# Editing a minibinder against a bdelloid alpha/beta hydrolase

The target is an alpha/beta hydrolase fold-3 domain-containing protein from Bdelloidea.

Target sequence: MGESAGGGLSLLTIQNLISRQYAIPRCVVLVSPWTDLSSSGESYIRNRPTDVLIRPEILSWTIEQVLGDNHEQIKRDDPVYSPMFGSFERFPPMYITVGTAEVLEDDSRHVFYKAKQAGVDVTLEEGLHLAHAYPLFYSFYPEARNTLENIKKWIKEKTIH

Starting binder: MSLFKQIVEVFSGIDKVFVFTMFIFDLKVHLKSLDYLAKVNPENKEKAEEAAELLKEILEEVEEYLENGDDDEELIEEVVYFFFFRT

Folding the sequences together gives this model.
Amino acid sequence: MGESAGGGLSLLTIQNLISRQYAIPRCVVLVSPWTDLSSSGESYIRNRPTDVLIRPEILSWTIEQVLGDNHEQIKRDDPVYSPMFGSFERFPPMYITVGTAEVLEDDSRHVFYKAKQAGVDVTLEEGLHLAHAYPLFYSFYPEARNTLENIKKWIKEKTIH
Amino acid sequence: MSLFKQIVEVFSGIDKVFVFTMFIFDLKVHLKSLDYLAKVNPENKEKAEEAAELLKEILEEVEEYLENGDDDEELIEEVVYFFFFRT
């Protein structure tokens, strides 16, 4: 299970495993994955008033730290940094969750549509009005617990042979 | 070679600064979420503060590792385990 930036890193790793013809996981679960360092999704503007956790300024600062001194010359939509622009061909079954209140909503939606177009078995669960990575807080409220139960059932279904 | 070792190999090929800066970002956002949850519901305050204290310790260790710049194969494997194999 990959969450937030770890979700993006999980996608990059799987894209690399496939290109090397290595073994891949039987399934992958992504929680609010950060998949587009160019911040091209409309949700970065649409959900700015509703995302109480992630501000655009911290995203920009983090990206500059990651890219280093040459950050203005580096293409942020390069698939090396932004898996949303990479290939999803031959991906394992994928479950994606995201809250509709978060700026990263479209990072998940774009990966979902691109993976679906590539023929991947992909599921997207959007938590209405919920915040970044809400399923991780399952002990705090029922919507988080419900999504976690959906994920558990899905994993069981995808790993039974 | 096991799937875990193959993931470690691929992960080790990614820029160390990229990986650990992104891990630090995730920890800081998670801490902010716990702070918010503690404030909106007093019943959750103690539980949220206990979880936050553990994460703060982890964050400090990772930030020190990144500032010192030393390679640590054990830390890389722990990060891989955290991202790909935790339950």

Every structure and every effect on binding described here is a computational prediction, with nothing measured in the lab.

## 1. Is the F25→Y, R86→M variant predicted to be the better binder?

Result: No, predicted worse, so the starting design remains the running best. Binder F25, on helix 2, rests against target W34, I54, I58, L59 and T62, while loop residue R86 only grazes the target. A hydroxyl may be unwelcome in F25's largely nonpolar site, but the variant cannot be placed reliably enough to tell.

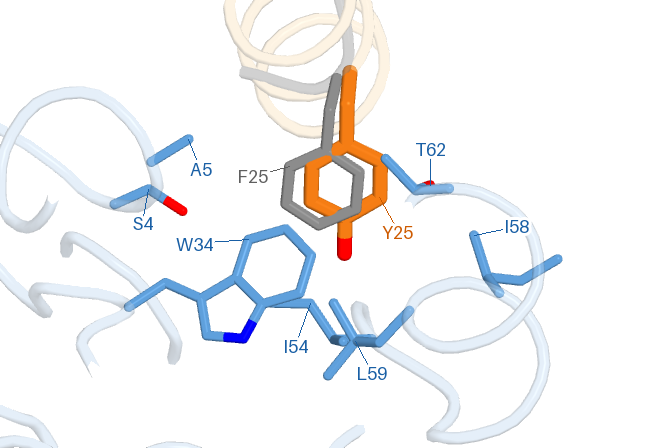
F25→Y near target W34, I54, I58, L59 and T62, with the old side chain gray, the new one orange and target residues blue. In every panel, a dashed line is a polar contact in that particular model; the description keeps to bonds found in a majority of the models.

## 2. What's the likely effect of S33→A, N41→F and A48→L?

Result: Likely a gain in binding, and this becomes the running best. On helix 2, A33 keeps serine's contacts with target L53 and F137. Loop residue F41 reaches target F140, which asparagine did not steadily touch, and L48 on helix 3 offers that ring a larger partner. Better hydrophobic coverage plausibly outweighs a few contacts lost nearby.

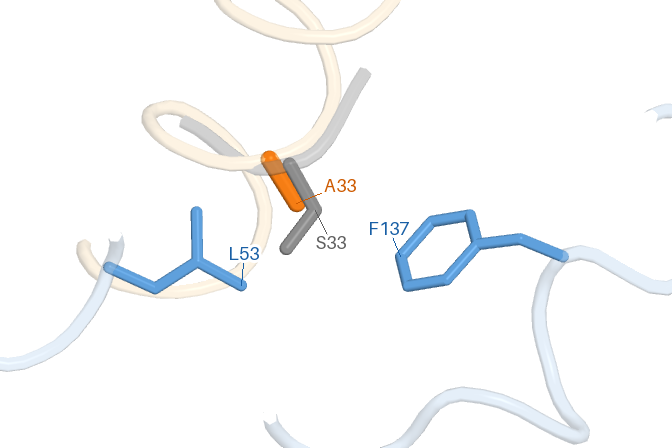
S33→A beside target L53 and F137.

## 3. What happens to binding when the binder carries Q6→M and F41→M?

Result: Binding probably stays level, and neither edit is kept. On helix 1, M6 still touches target Y22, but trades glutamine's hydrogen bond to the target's A23 backbone for packing. M41 covers target F140 as phenylalanine did, suggesting that a flexible hydrophobic chain can also serve there.

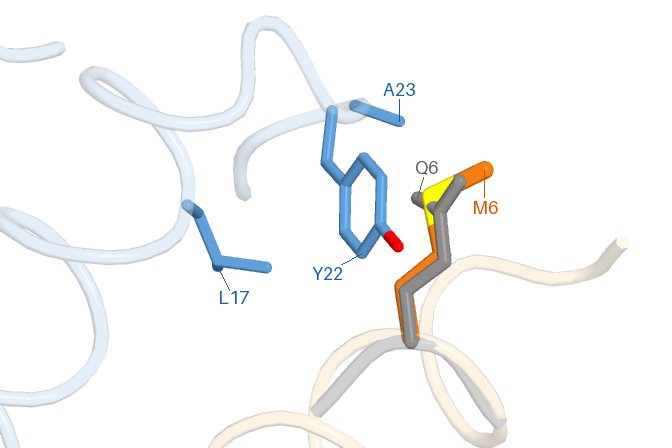
Q6→M near target L17, Y22 and A23.

## 4. Would D26→A and L37→I be expected to raise or lower binding?

Result: Lower it, most likely, so both are dropped. Both sit on helix 2, where D26 hydrogen-bonds to target S4 and the backbone of A5 and G6, and L37 touches target F137, F140 and Y141. Alanine cannot make those side-chain bonds, which may matter, but there is no trustworthy model of this complex to inspect.

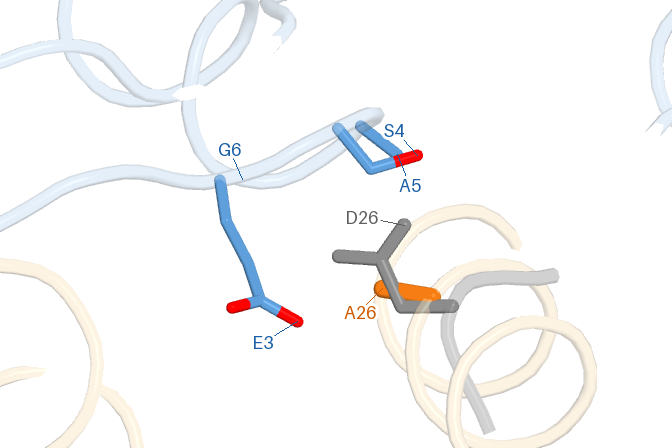
D26→A beside target E3, S4, A5 and G6.

## 5. Do F11→I and F18→Q raise, lower or preserve binding?

Result: They are predicted to raise it, and both carry forward. On helix 2, Q18 gives up phenylalanine's contacts with target L9 and L12, keeps V66 and Y81, and hydrogen-bonds to the target's V80 backbone. That bond may repay the lost hydrophobic contact. Position 11, on helix 1, only brushes the target before and after.

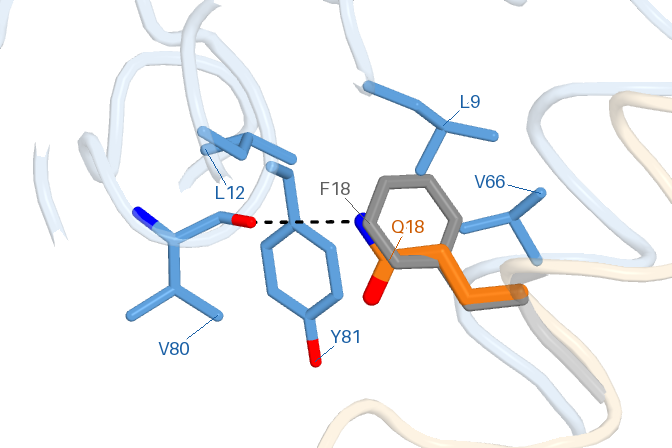
F18→Q among target L9, L12, V66, V80 and Y81.

## 6. Is the Q6→M, A33→Y, L48→Q variant predicted to bind better?

Result: No, predicted worse, and the running best stands. M6 again loses the bond to target A23. Y33 adds bulk without finding partners beyond target L53 and F137, and polar Q48 nearly lets go of target F140. Since Q6→M appeared in a neutral variant, the other two edits are the likelier culprits.

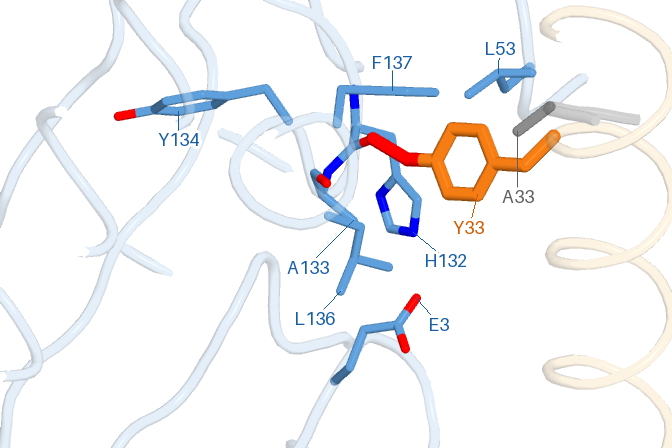
A33→Y near target L53, H132, L136 and F137.

## 7. What's the likely effect of E9→D, D26→E and F83→V?

Result: Likely a loss in binding, so none is kept. On helix 1, D9 preserves the salt bridge to target R20 and the hydrogen bond to Y22. The longer E26 keeps the bond to target G6 but loses S4 and A5, while V83 on helix 4 no longer reaches target L9. These two changes in reach could explain the decline.

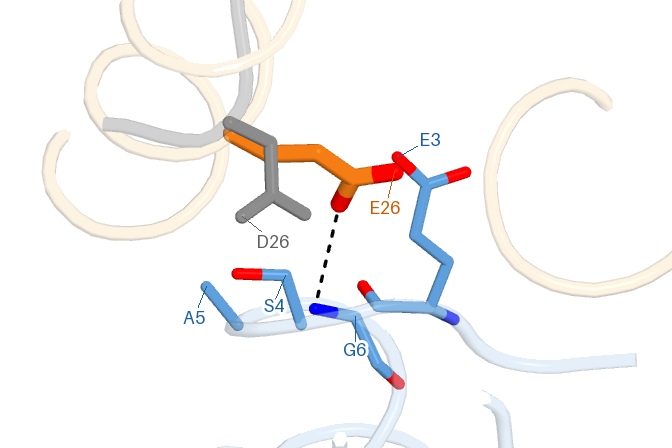
D26→E beside target E3, S4, A5 and G6.

## 8. What happens to binding with V17→K, K28→R and F41→V?

Result: Binding probably deteriorates, and the variant is set aside. On helix 2, K17 makes fuller contact with target Q65, but R28 abandons lysine's packing against target I58. V41 still meets target F140, though with a smaller side chain. Binder T21 and V29 also lose contacts, so thinner packing overall may be responsible.

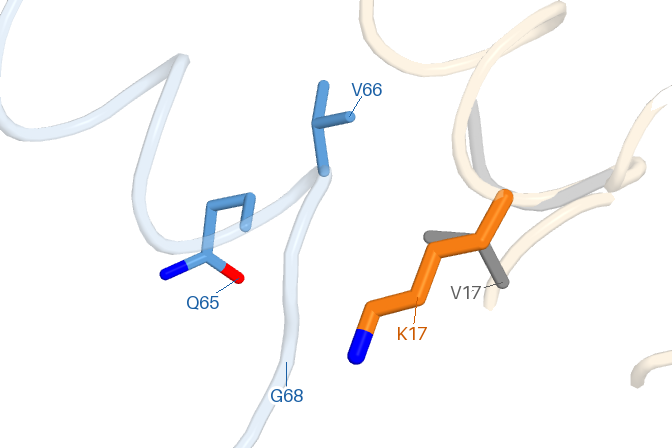
V17→K near target Q65, V66 and G68.

## 9. Would V29→A, F41→Y and F84→I be expected to raise or lower binding?

Result: Lower it, most likely, leaving the running best unchanged. A29 on helix 2 scarcely reaches valine's partner, target I54. I84 on helix 4 loses the ring's contacts with target S10 and T13, gaining a backbone hydrogen bond to M1. Y41 stays on target F140, so the two smaller side chains are the more obvious suspects.

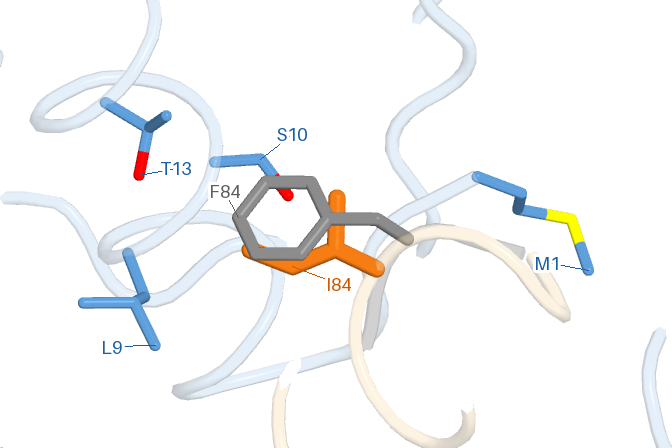
F84→I near target M1, L9, S10 and T13.

## 10. Do V40→K and F83→L raise, lower or preserve binding?

Result: They are predicted to raise it, making a new running best. V40 on helix 2 had no stable partner, whereas the longer K40 hydrogen-bonds to target Y141. L83 keeps phenylalanine's contacts with target G6 and L9. The added bond and a better fit for leucine could each contribute.

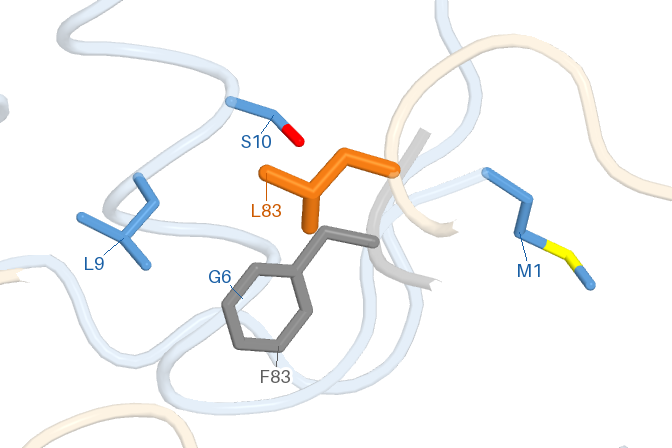
F83→L beside target M1, G6, L9 and S10.

## 11. Is the E9→N, D26→G variant predicted to be the better binder?

Result: No, predicted far worse, and it is discarded. Neutral N9 loses the salt bridge to target R20 and the hydrogen bond to Y22. G26 forfeits the bonds to target S4, A5 and G6, and glycine also tends to destabilize helices. Removing two polar anchors together probably accounts for the size of the drop.

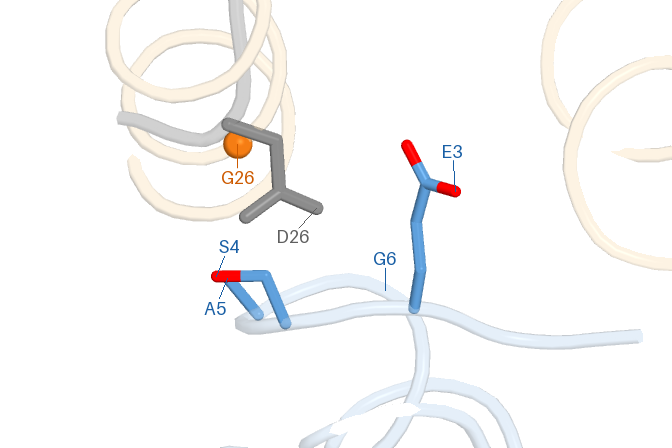
D26→G beside target E3, S4, A5 and G6.

## 12. What's the likely effect of E9→Y and F84→Y?

Result: Likely a large loss in binding, so neither stays. Y84 gains hydrogen bonds to target M1, L9, S10 and T13. Y9, however, keeps only packing against target Y22, and binder L3 and Q6 lose contacts too. Without the salt bridge to target R20, helix 1 may sit less securely.

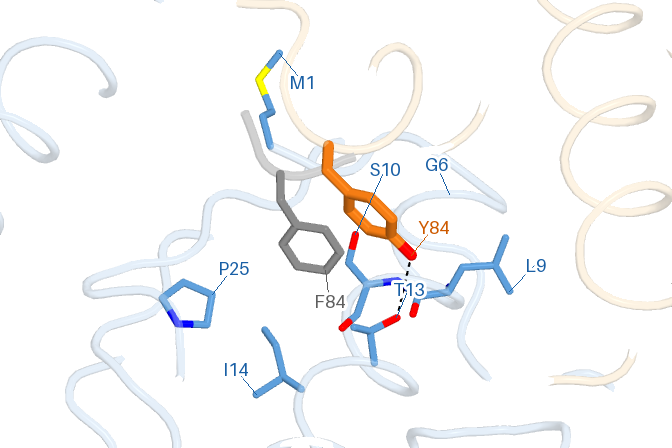
F84→Y near target M1, L9, S10 and T13.

## 13. What happens to binding with F41→I and R86→N?

Result: Binding probably deteriorates, and both edits are dropped. In the running best, R86 forms a salt bridge with target E3, which neutral N86 cannot replace. I41 still touches target F140, but binder K40 loses its bond to target Y141. Either missing link could matter.

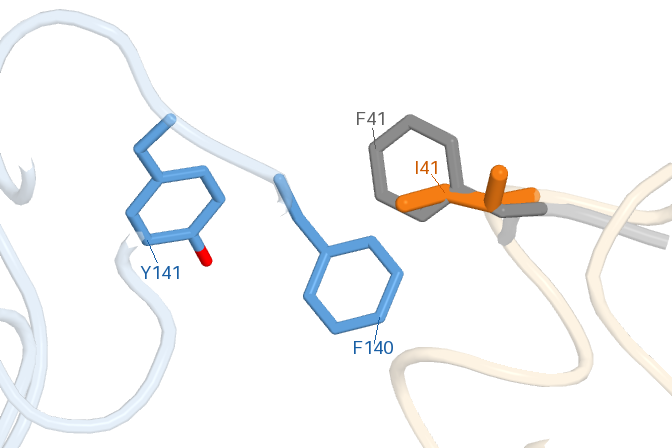
F41→I beside target F140 and Y141.

## 14. Would F25→Q, N44→S and R86→E be expected to raise or lower binding?

Result: Lower it sharply, most likely, so none carries forward. Q25 keeps target W34 and hydrogen-bonds to T62, but loses I54, I58 and L59, probably leaving a hydrophobic site underfilled. E86 reverses the charge that paired with target E3. On helix 3, S44 touches target F140 as asparagine did.

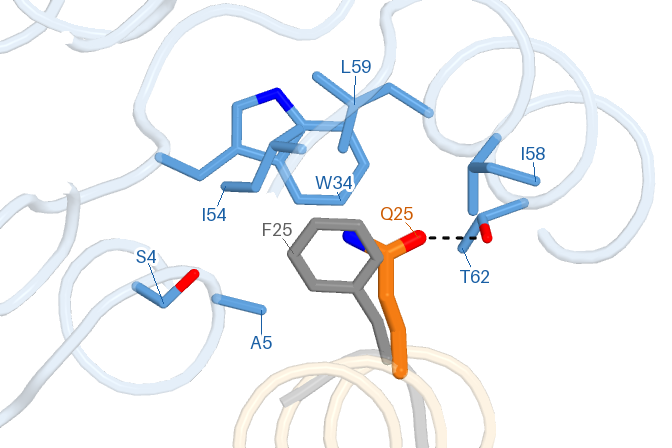
F25→Q among target W34, I54, I58, L59 and T62.

## 15. Do I11→Q, V17→R and V29→I raise, lower or preserve binding?

Result: They are predicted to lower it greatly, and the running best holds. Yet Q11 gains a hydrogen bond to target T13, R17 bonds to target Q65, and I29 extends from target I54 to L53 and I58. Binder Q18 loses its bond to target V80, but the contacts do not really explain so large a fall.

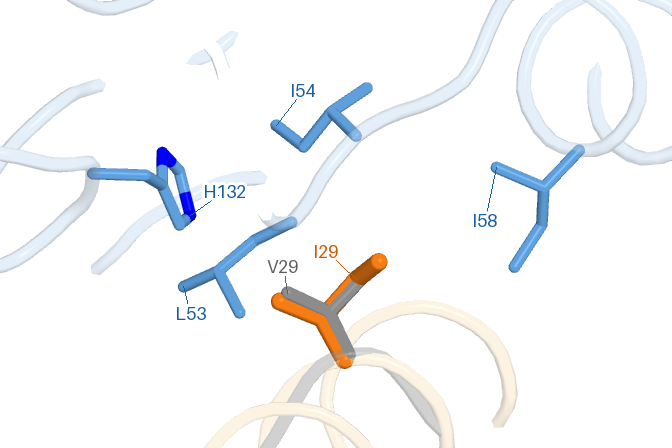
V29→I near target L53, I54, I58 and H132.

## 16. Is the I14→F, F82→Y variant predicted to bind better?

Result: Yes, predicted better, and it becomes the running best. In the loop after helix 1, I14 made no lasting contact, while F14 lies against target L12 and T13. On helix 4, Y82 comes just within reach of target M1 and E3. The ring at 14 plausibly helps by covering more surface, though it is not tested alone.

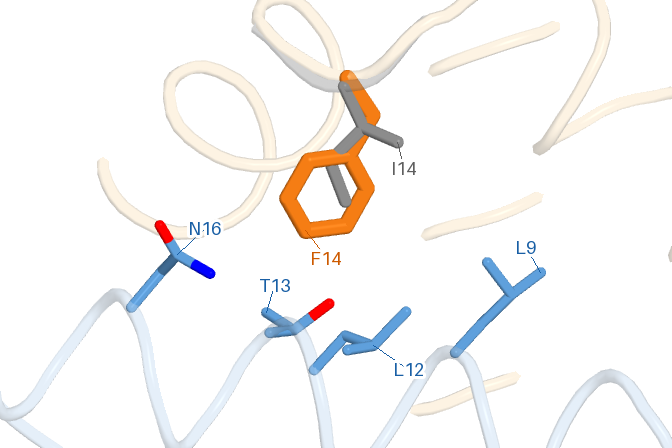
I14→F near target L9, L12, T13 and N16.

## 17. What's the likely effect of E9→D, M22→L and F23→M?

Result: Likely a gain in binding, and all three are kept. D9 retains the links to target R20 and Y22, suggesting that E9→D was not the main trouble in variant 7. On helix 2, L22 loses target L37 but holds A5, L9, W34 and V66. M23 reaches target L9 where phenylalanine had no regular contact, perhaps tightening the hydrophobic fit.

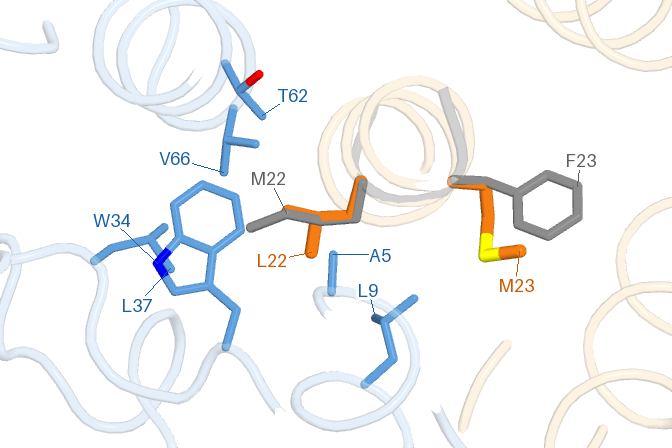
M22→L and F23→M near target A5, L9, W34, L37 and V66.

## 18. What happens to binding with L83→F and R86→K?

Result: Binding probably deteriorates, so neither is kept. F83 still touches target G6 and L9 but loses L83's backbone hydrogen bond to M1. Position 86 is only marginally in contact either way. Binder I11 and F14 lose target T13, and Y82 loses a hydrogen bond to target E3, hinting that the bulkier ring shifts the fit.

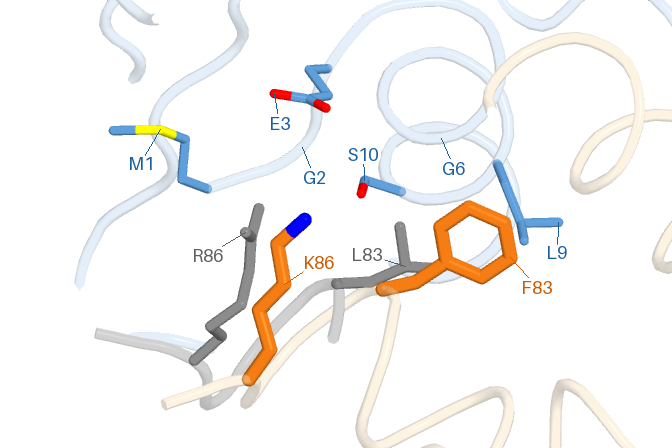
L83→F and R86→K near target M1, E3, G6 and L9.

## The overall best design

Variant 17 comes out on top and is predicted to bind far better than the start. It carries E9→D, F11→I, I14→F, F18→Q, M22→L, F23→M, S33→A, V40→K, N41→F, A48→L, F82→Y and F83→L.

Final binder: MSLFKQIVDVISGFDKVQVFTLMIFDLKVHLKALDYLAKKFPENKEKLEEAAELLKEILEEVEEYLENGDDDEELIEEVVYYLFFRT

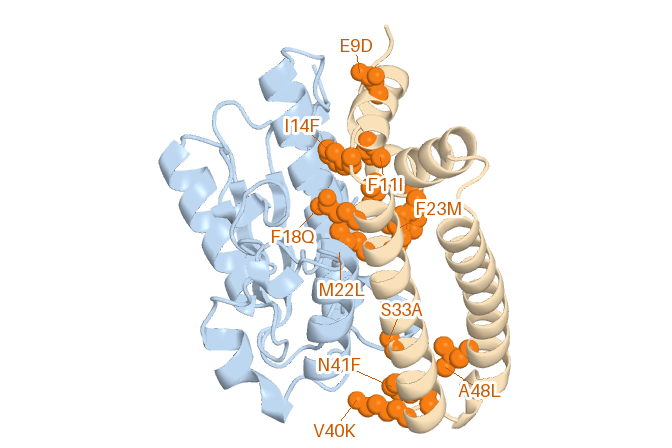
The final complex, with the target pale blue, the binder pale orange and side chains that differ from the start as orange spheres.

## What this target wants from a binder

Every variant combines edits, so preferences at single positions are inferences.

The predictions favor two acidic anchors on the binder: aspartate or glutamate at 9 for target R20 and Y22, and aspartate specifically at 26 for target S4, A5 and G6. Q18, K40 and Y82 add hydrogen bonds to target V80, Y141 and E3, respectively.

They also favor broad hydrophobic packing. Binder F25 and V29 cover the patch around target I54, while L22, M23 and L83 gather on target L9. Binder V10, F14 and F84 surround target T13. A small A33 suits target F137, and L37, F41 and L48 cover target F140, with methionine apparently tolerated at 41.

The changes to avoid are those seen only in variants predicted to bind worse: removing the charge at 9, replacing F25, D26, V29, F84 or R86, or placing a long basic residue at 17, a bulky one at 33, a β-branched one at 41 or a polar one at 48. Extra hydrogen bonds alone do not ensure a better prediction, especially when an existing anchor is lost.